Designing an antibody Fv against a DUF2767 domain-containing protein

The binder covers a mostly helical surface of a DUF2767 domain-containing protein from Enterobacterales, where alanines, leucines and isoleucines lie among polar and charged residues.

Target sequence: MENDNDRVELIANAILKAALELADTGAETTIEELLGRLEAYRRATNDVFMADVYRDAIVIIKNGKL

Starting design: VH: QVQLVQSGAEVKKPGASVKVSCKASGYTSTVYFMNWVRQAPGQGLEWMGWIIVGVGLANYAQKVQGRVTMTADTSTSTAYMDLRSLRSDDTAVYYCARALLGRSRVLLDVWGQGTTVTVSS VL: DIVMTQTPLSLSVTPGQPASISCKSSQSLVYFVGDLILYWYLQKPGQPPQLLIYKASSRYSGVPDRFSGSGSGTDFTLKISRVEAEDVGIYYCMQLNLGQSTFGQGTKVEIK

Computed backbone of the complex, before any changes:
Amino acid sequence: MENDNDRVELIANAILKAALELADTGAETTIEELLGRLEAYRRATNDVFMADVYRDAIVIIKNGKL
Amino acid sequence: QVQLVQSGAEVKKPGASVKVSCKASGYTSTVYFMNWVRQAPGQGLEWMGWIIVGVGLANYAQKVQGRVTMTADTSTSTAYMDLRSLRSDDTAVYYCARALLGRSRVLLDVWGQGTTVTVSS
Amino acid sequence: DIVMTQTPLSLSVTPGQPASISCKSSQSLVYFVGDLILYWYLQKPGQPPQLLIYKASSRYSGVPDRFSGSGSGTDFTLKISRVEAEDVGIYYCMQLNLGQSTFGQGTKVEIK
């Protein structure tokens, strides 16, 4: 229960981070731009746990579900 | 010149459900956070949850967890808040509020006009 | 949930005089990317809330410079250097959080 809420928050935070970086560049926040940014995060991180968080974010965005 | 226009006032009996809509206009991004906030008569503001429009991920206030569902229709730029099993203490004005993102900040700056929901027997 | 406690709950101010509102959180506010910490709102009668201060101390666009926010950790303050008639309403602090967001109880500001 608490761990599930923590996971949702981590996924939401990853999406927020991507959206804020896009907004800083002047880009509109779209599905395509978010996916590209999140994929870059996943490839760049050495942290296996965070890579899985980014993968989950990508899956939710593509599939439209938790 | 972003605007949020909410659906009209509702009168409900205890045990019923209500679905409030919030239509966004003047905004070009297809992904954004929408928050819902309510205010009982003479009382303060109470946060109810958020949804990431475009994604569908949502998180709800513990007080209403299990009774609320937040959804969105990106084709019409409309967010919805569905509150079930209504009680008299759900009588309130319900607001939607959109987060604007930019320059390393989150601004909850654009609010709908409010939707009055009255729950009475 | 993080409890936000405002003091005073009501404030009557002579026009042109300063006002100060305190907001205390029950625990240090957790900071994430995007700095989702503390906001101040004004709600005038019959209107939705309007944003005054974000990130504890940054004024929102169009907000007069007589409004200033300060604080960190658990203690936050909104100051109005010279209260005007248009400043009447209820002031709320809010902690905005991806988990559970909460408002203070509100501080009613009136002109005497």
């Amino acid at each position: 229960m608490e761990n599930d809420n923590d996971r949702v928050e981590l996924i939401a935070n990853a999406i927020l981070k991507a959206a804020l970086e896009l907004a800083d560049t002047g880009a509109e926040t779209t599905i395509e731009e978010l996916l590209g940014r999140l994929e870059a995060y996943r490839r760049a991180t050495n942290d296996v746990f965070m890579a899985d968080v980014y993968r989950d974010a990508i899956v939710i965005i593509k599939n439209g579900k938790l | 010149q972003v605007q949020l226009v909410q659906s009209g006032a509702e009168v409900k009996k205890p045990g019923a459900s209500v679905k409030v809509s919030c239509k966004a206009s003047g905004y070009t991004s297809t992904v954004y956070f929408m928050n819902w906030v309510r205010q009982a008569p003479g009382q303060g503001l109470e946060w109810m949850g958020w949804i990431i429009v475009g994604v569908g991920l949502a998180n709800y206030a513990q007080k209403v967890q299990g009774r609320v569902t937040m959804t969105a229709d990106t084709s019409t730029s409309t967010a919805y808040m569905d509150l079930r099993s209504l009680r008299s203490d759900d009588t309130a004005v319900y607001y939607c509020a959109r987060a604007l993102l930019g320059r390393s900040r989150v601004l909850l700056d654009v609010w709908g006009q409010g939707t009055t929901v009255t729950v009475s027997s | 949930d993080i409890v936000m406690t405002q003091t005073p709950l009501s404030l009557s101010v002579t026009p042109g005089q300063p006002a100060s509102i305190s907001c205390k959180s029950s625990q240090s506010l957790v900071y994430f990317v995007g700095d989702l910490i503390l906001y101040w709102y004004l709600q005038k009668p019959g209107q939705p809330p309007q944003l005054l201060i974000y990130k504890a101390s940054s004024r929102y666009s169009g907000v007069p410079d007589r409004f200033s926010g300060s604080g960190s950790g658990t203690d936050f303050t909104l100051k109005i250097s010279r209260v005007e008639a248009e400043d009447v309403g209820i002031y709320y602090c809010m902690q905005l959080n991806l988990g559970q967001s909460t408002f203070g109880q509100g501080t009613k500001v009136e002109i005497k």

All structures here, and every gain, loss or neutral result, are computed rather than measured. H: and L: mark the binder's heavy and light chains, each numbered sequentially, and target residues have no prefix. Each step edits the reference, the best design so far, and is compared with it.

1. What does H:Arg105Ser do in CDR-H3? Prediction: Affinity is expected to stay about the same. Both the long, charged arginine and the small serine merely graze Leu20, so there seems little to gain or lose. The starting design remains the reference.

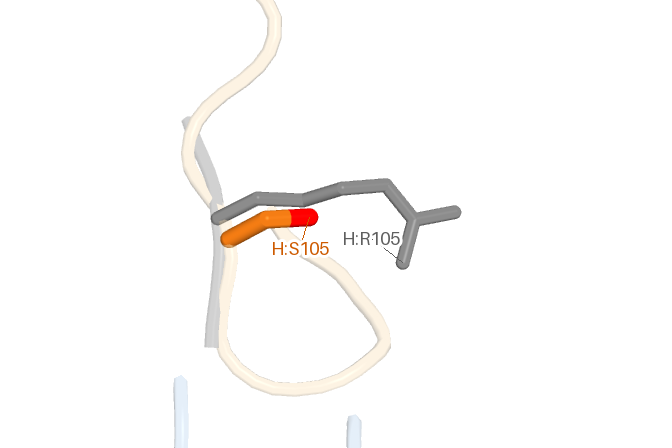
H:Arg105Ser, with the old side chain gray and the new one orange; target residues, blue in close-ups, are too distant to appear. Each close-up shows one of several predicted models, with close polar atoms joined by dashes; the text follows the consensus of the predictions, so the two can differ.

2. What follows from H:Leu57Phe + L:Leu98Arg, in CDR-H2 and CDR-L3? Prediction: The pair is expected to enhance affinity. H:Leu57 lay against Val8, Ile11 and Ala12, whereas the larger phenylalanine meets Ala12, Ile15 and Ile60, a nonpolar patch suited to its ring. L:Leu98 touched Ala12 and Asn13. The arginine forms salt bridges with the acidic Asp6 and Glu9, rests against Leu10 and hydrogen-bonds to the Asp6 backbone, while its own backbone bonds to Asn13. The binder also shifts on the target, and this step cannot divide the credit. Both edits enter the reference.

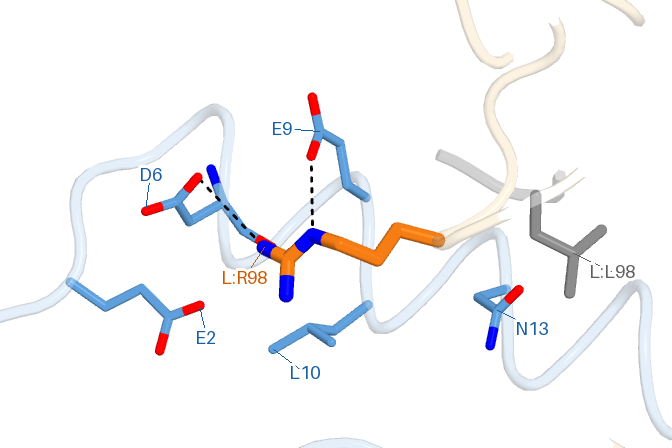
L:Leu98Arg near Asp6, Glu9, Leu10 and Asn13, with the old binder overlaid on the new pose.

3. How does H:Arg105Ser fare in this background? Prediction: It is expected to enhance affinity greatly. The arginine now lies against Asp24 and forms a salt bridge with it, while serine only brushes Leu20. Losing a salt bridge does not explain a gain, but comparison with step 1 shows that an edit's effect can depend on the rest of the design. The serine is carried forward.

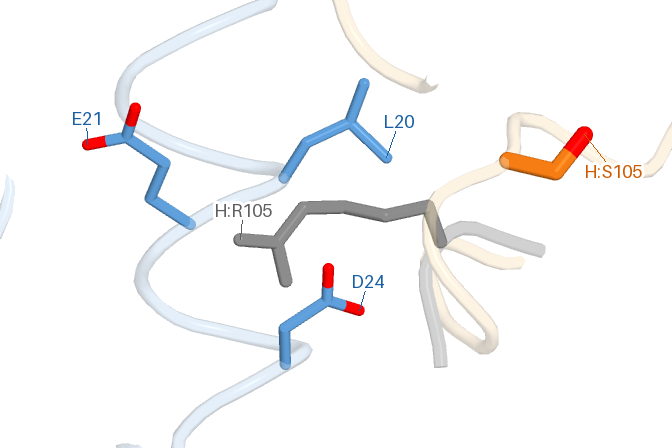
H:Arg105Ser beside Leu20, Glu21 and Asp24.

4. What about H:Phe57Leu + H:Ala99Leu, in CDR-H2 and CDR-H3? Prediction: Together they are expected to reduce affinity sharply. H:Leu57 keeps Ala12 and Ile60 but trades Ile15 for Ile11, and neither residue at H:99 steadily contacts the target. Elsewhere in CDR-H3, H:Ser104 loses a hydrogen bond to Asp24 and H:Val106 leaves Leu16. The missing ring, a loop disturbed by extra bulk, or both may be responsible. Neither edit is kept.

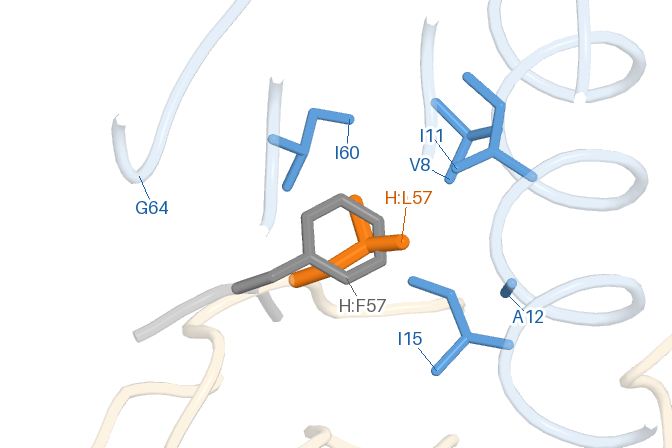
H:Phe57Leu among Ile11, Ala12, Ile15 and Ile60.

5. Does H:Val55Met, in CDR-H2, make a difference? Prediction: Reduced affinity is expected. Both side chains touch Ile61, so the contacts offer no clear cause. A flexible methionine may cost more to hold in place than a compact valine. The reference stands.

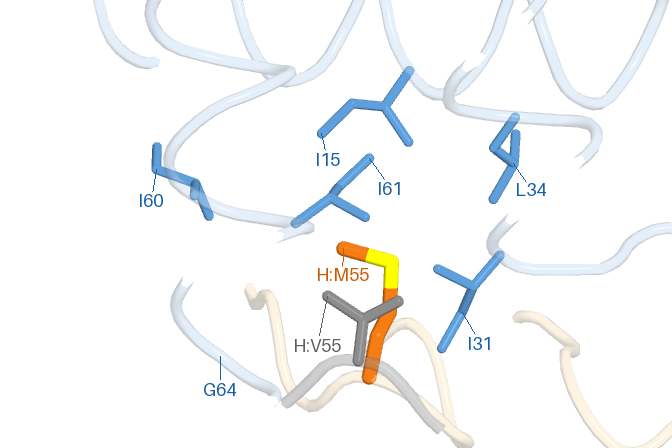
H:Val55Met near Ile15, Ile60 and Ile61.

6. What is the effect of L:Arg98Leu in CDR-L3? Prediction: This edit is expected to reduce affinity greatly. Leucine finds Leu16 but gives up the Glu9 salt bridge, the hydrogen bond to the Asp6 backbone and the Leu10 contact. H:Phe57 also loses Ala12 and Ile15. The arginine probably both complements this acidic end of the helix and helps seat the binder, and it stays.

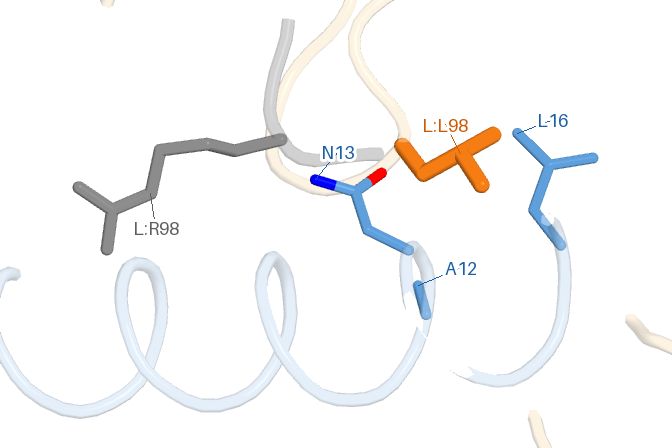
L:Arg98Leu near Ala12, Asn13 and Leu16, with the old binder overlaid on the new pose.

7. Where does H:Trp50Leu, in CDR-H2, lead? Prediction: A large reduction in affinity is expected. Tryptophan rests against Ala12, whereas leucine makes no lasting target contact. Because alanine protrudes so little, reaching it may take a large side chain. Tryptophan is retained.

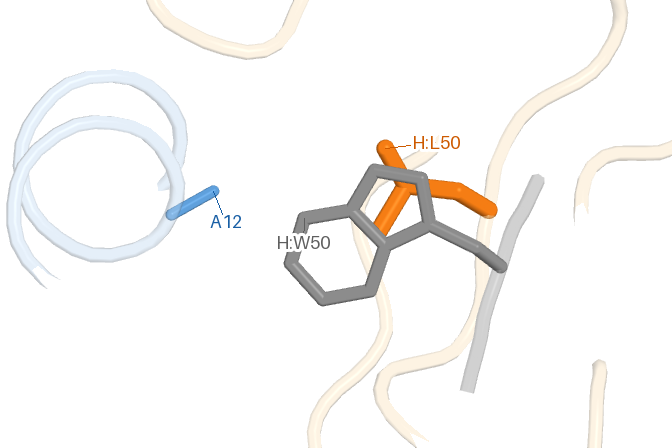
H:Trp50Leu beside Ala12.

8. How do the CDR-L3 neighbours L:Asn97Ser + L:Arg98Leu behave? Prediction: They are expected to reduce affinity substantially. Neither residue at L:97 steadily engages the target, and leucine only skims Glu9 and Asn13 in place of the arginine's polar bonds. CDR-H3 also loses contacts with Leu20 and Asp24. Step 6 suggests that removing the arginine could suffice to explain this. Both edits are dropped.

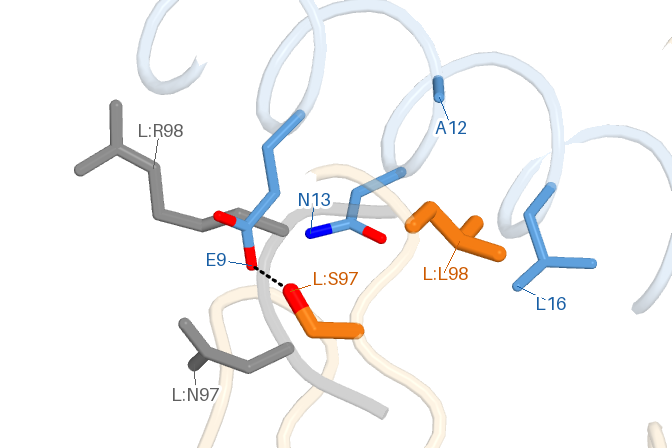
L:Asn97Ser + L:Arg98Leu near Glu9, Ala12, Asn13 and Leu16, with the old binder overlaid on the new pose.

9. What comes of H:Val31Ile in CDR-H1? Prediction: Little change in affinity is expected. Valine touches Thr29, and the longer isoleucine also reaches Thr30, Ile31 and Leu34. Broader contact evidently need not mean a better design. The reference keeps valine.

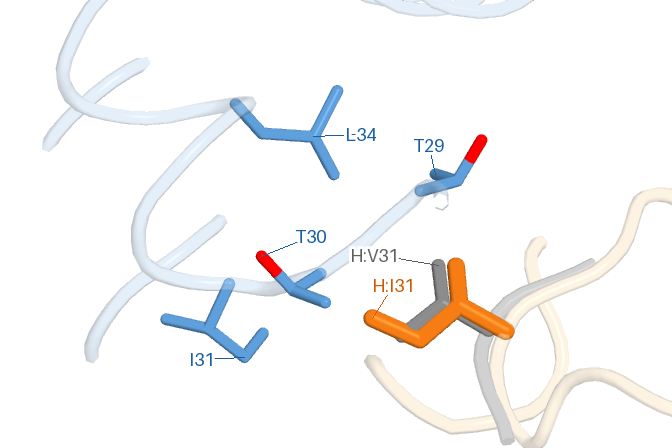
H:Val31Ile with Thr29, Thr30, Ile31 and Leu34.

10. And H:Gly102Ser + L:Arg98Leu, in CDR-H3 and CDR-L3? Prediction: The combination is expected to reduce affinity strongly. Glycine lightly touched Leu20, Ala23 and Asp24, while serine holds no steady contact. Leucine settles against Ala12, Asn13 and Leu16, but cannot pair with the charge on Glu9. Any cost of the serine is inseparable from the arginine's loss, and the reference is unchanged.

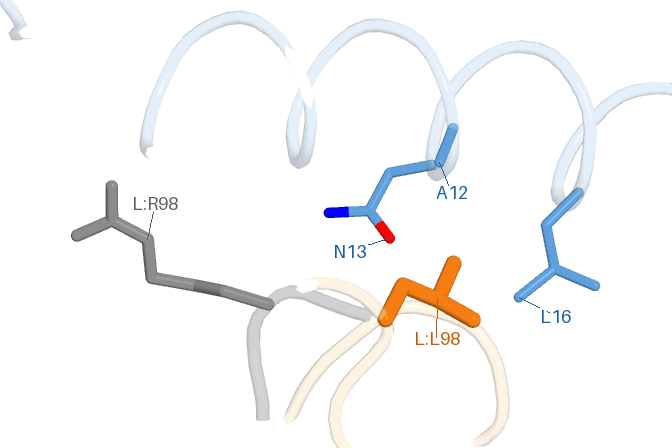
L:Arg98Leu beside Ala12, Asn13 and Leu16, with the old binder overlaid on the new pose.

11. What happens with H:Val106Ala + L:Arg98Leu, in the same loops? Prediction: These edits are expected to reduce affinity. Valine sat against Leu16, whereas the shorter alanine scarcely reaches Leu16 and Leu20. Leucine exchanges the arginine's interactions for contact with Asn13. The contacts do not explain why the setback is milder than in step 6. Neither edit is adopted.

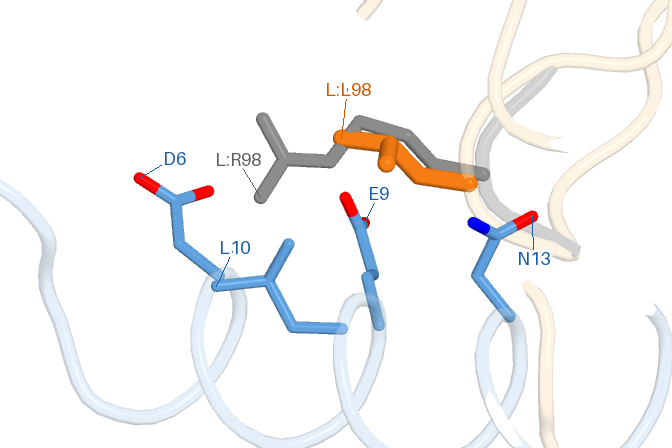
L:Arg98Leu with Asp6, Glu9, Leu10 and Asn13.

12. How does H:Val55Thr play out in CDR-H2? Prediction: Threonine is expected to reduce affinity. It resembles valine in shape and still meets Ile61, but replaces a methyl group with a hydroxyl. Taken with step 5, this suggests a position that prefers a side chain both compact and nonpolar. Valine stays.

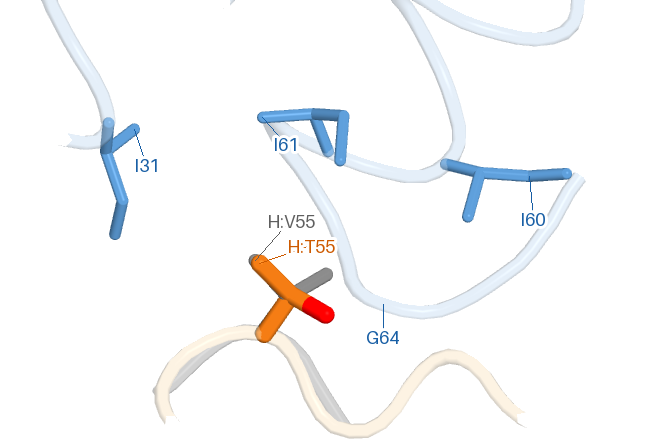
H:Val55Thr near Ile31, Ile60 and Ile61.

13. What of H:Gly56Tyr, next door? Prediction: Affinity is expected to fall. Glycine just grazes Gly64, while tyrosine lies against it. That added contact does not explain the decline, though the loop may need glycine's backbone freedom. The edit is set aside.

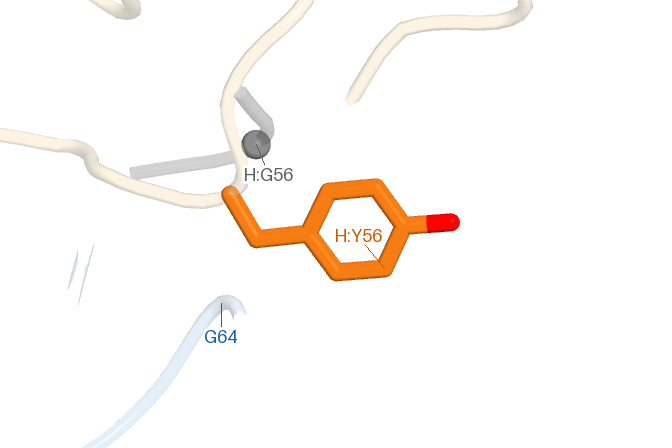
H:Gly56Tyr beside Gly64.

14. What results from H:Phe57His + H:Ser105Thr, in CDR-H2 and CDR-H3? Prediction: The pair is expected to reduce affinity. Histidine keeps Ile60 but loses Ala12 and Ile15, and threonine, like serine, only brushes Leu20. A more polar ring plausibly suits the nonpolar patch less well, although neither edit is isolated. The reference holds.

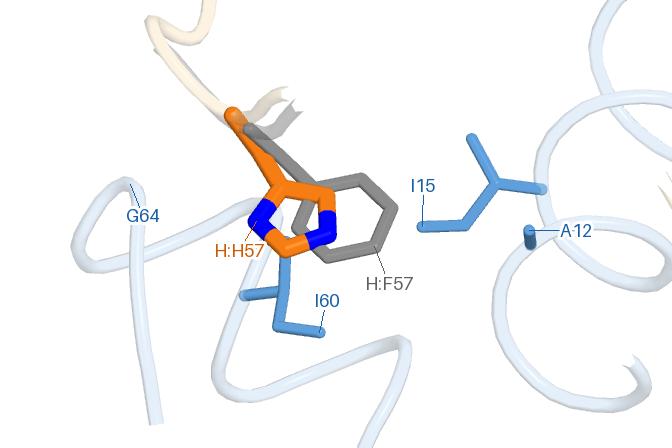
H:Phe57His among Ala12, Ile15 and Ile60.

15. Does L:Phe32Ser, in CDR-L1, make a difference? Prediction: It is expected to leave affinity essentially unchanged. Neither side chain steadily contacts the target. The hydrogen bond from framework residue H:Gln62 to Asn5 disappears, suggesting that it contributes little. The edit is not carried forward.

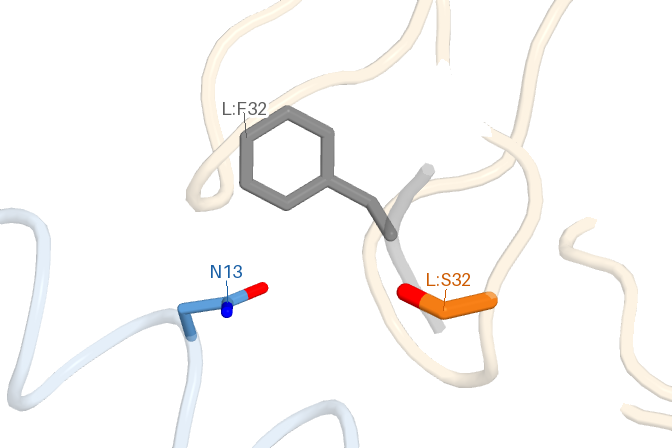
L:Phe32Ser near Asn13.

The best design comes from step 3 and carries H:Leu57Phe + H:Arg105Ser + L:Leu98Arg. It is expected to bind far more strongly than the starting design, with moderate confidence in the modelled interface.

Final design: VH: QVQLVQSGAEVKKPGASVKVSCKASGYTSTVYFMNWVRQAPGQGLEWMGWIIVGVGFANYAQKVQGRVTMTADTSTSTAYMDLRSLRSDDTAVYYCARALLGRSSVLLDVWGQGTTVTVSS VL: DIVMTQTPLSLSVTPGQPASISCKSSQSLVYFVGDLILYWYLQKPGQPPQLLIYKASSRYSGVPDRFSGSGSGTDFTLKISRVEAEDVGIYYCMQLNRGQSTFGQGTKVEIK

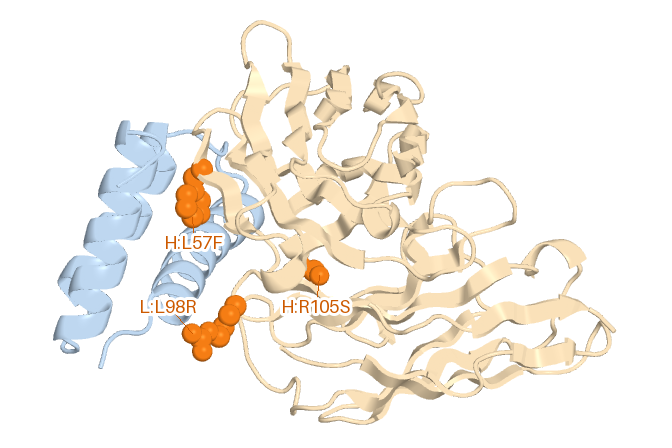
The final complex, with the target pale blue, the binder pale orange and the side chains that differ from the start as orange spheres.

What does this target want from a binder? The predictions favor arginine at L:98, pairing with Glu9 and bonding to the Asp6 backbone, alongside a nonpolar CDR-H2. That loop does best with a large H:Trp50 against Ala12, a compact H:Val55 against Ile61 and glycine at H:56. Phenylalanine at H:57 appears to suit Ala12, Ile15 and Ile60, though the evidence comes only from paired edits. With H:Phe57 and L:Arg98 present, serine is strongly favored over arginine at H:105.

In the model, H:Phe33, H:Leu101, H:Val106 and L:Leu96 cover the nonpolar stretch of Leu16, Ala19 and Leu20, while H:Arg103 and H:Ser104 hydrogen-bond to Asp24, but none of these is tested alone. The predictions discourage leucine at L:98 or H:50, a longer or more polar side chain at H:55, and tyrosine at H:56.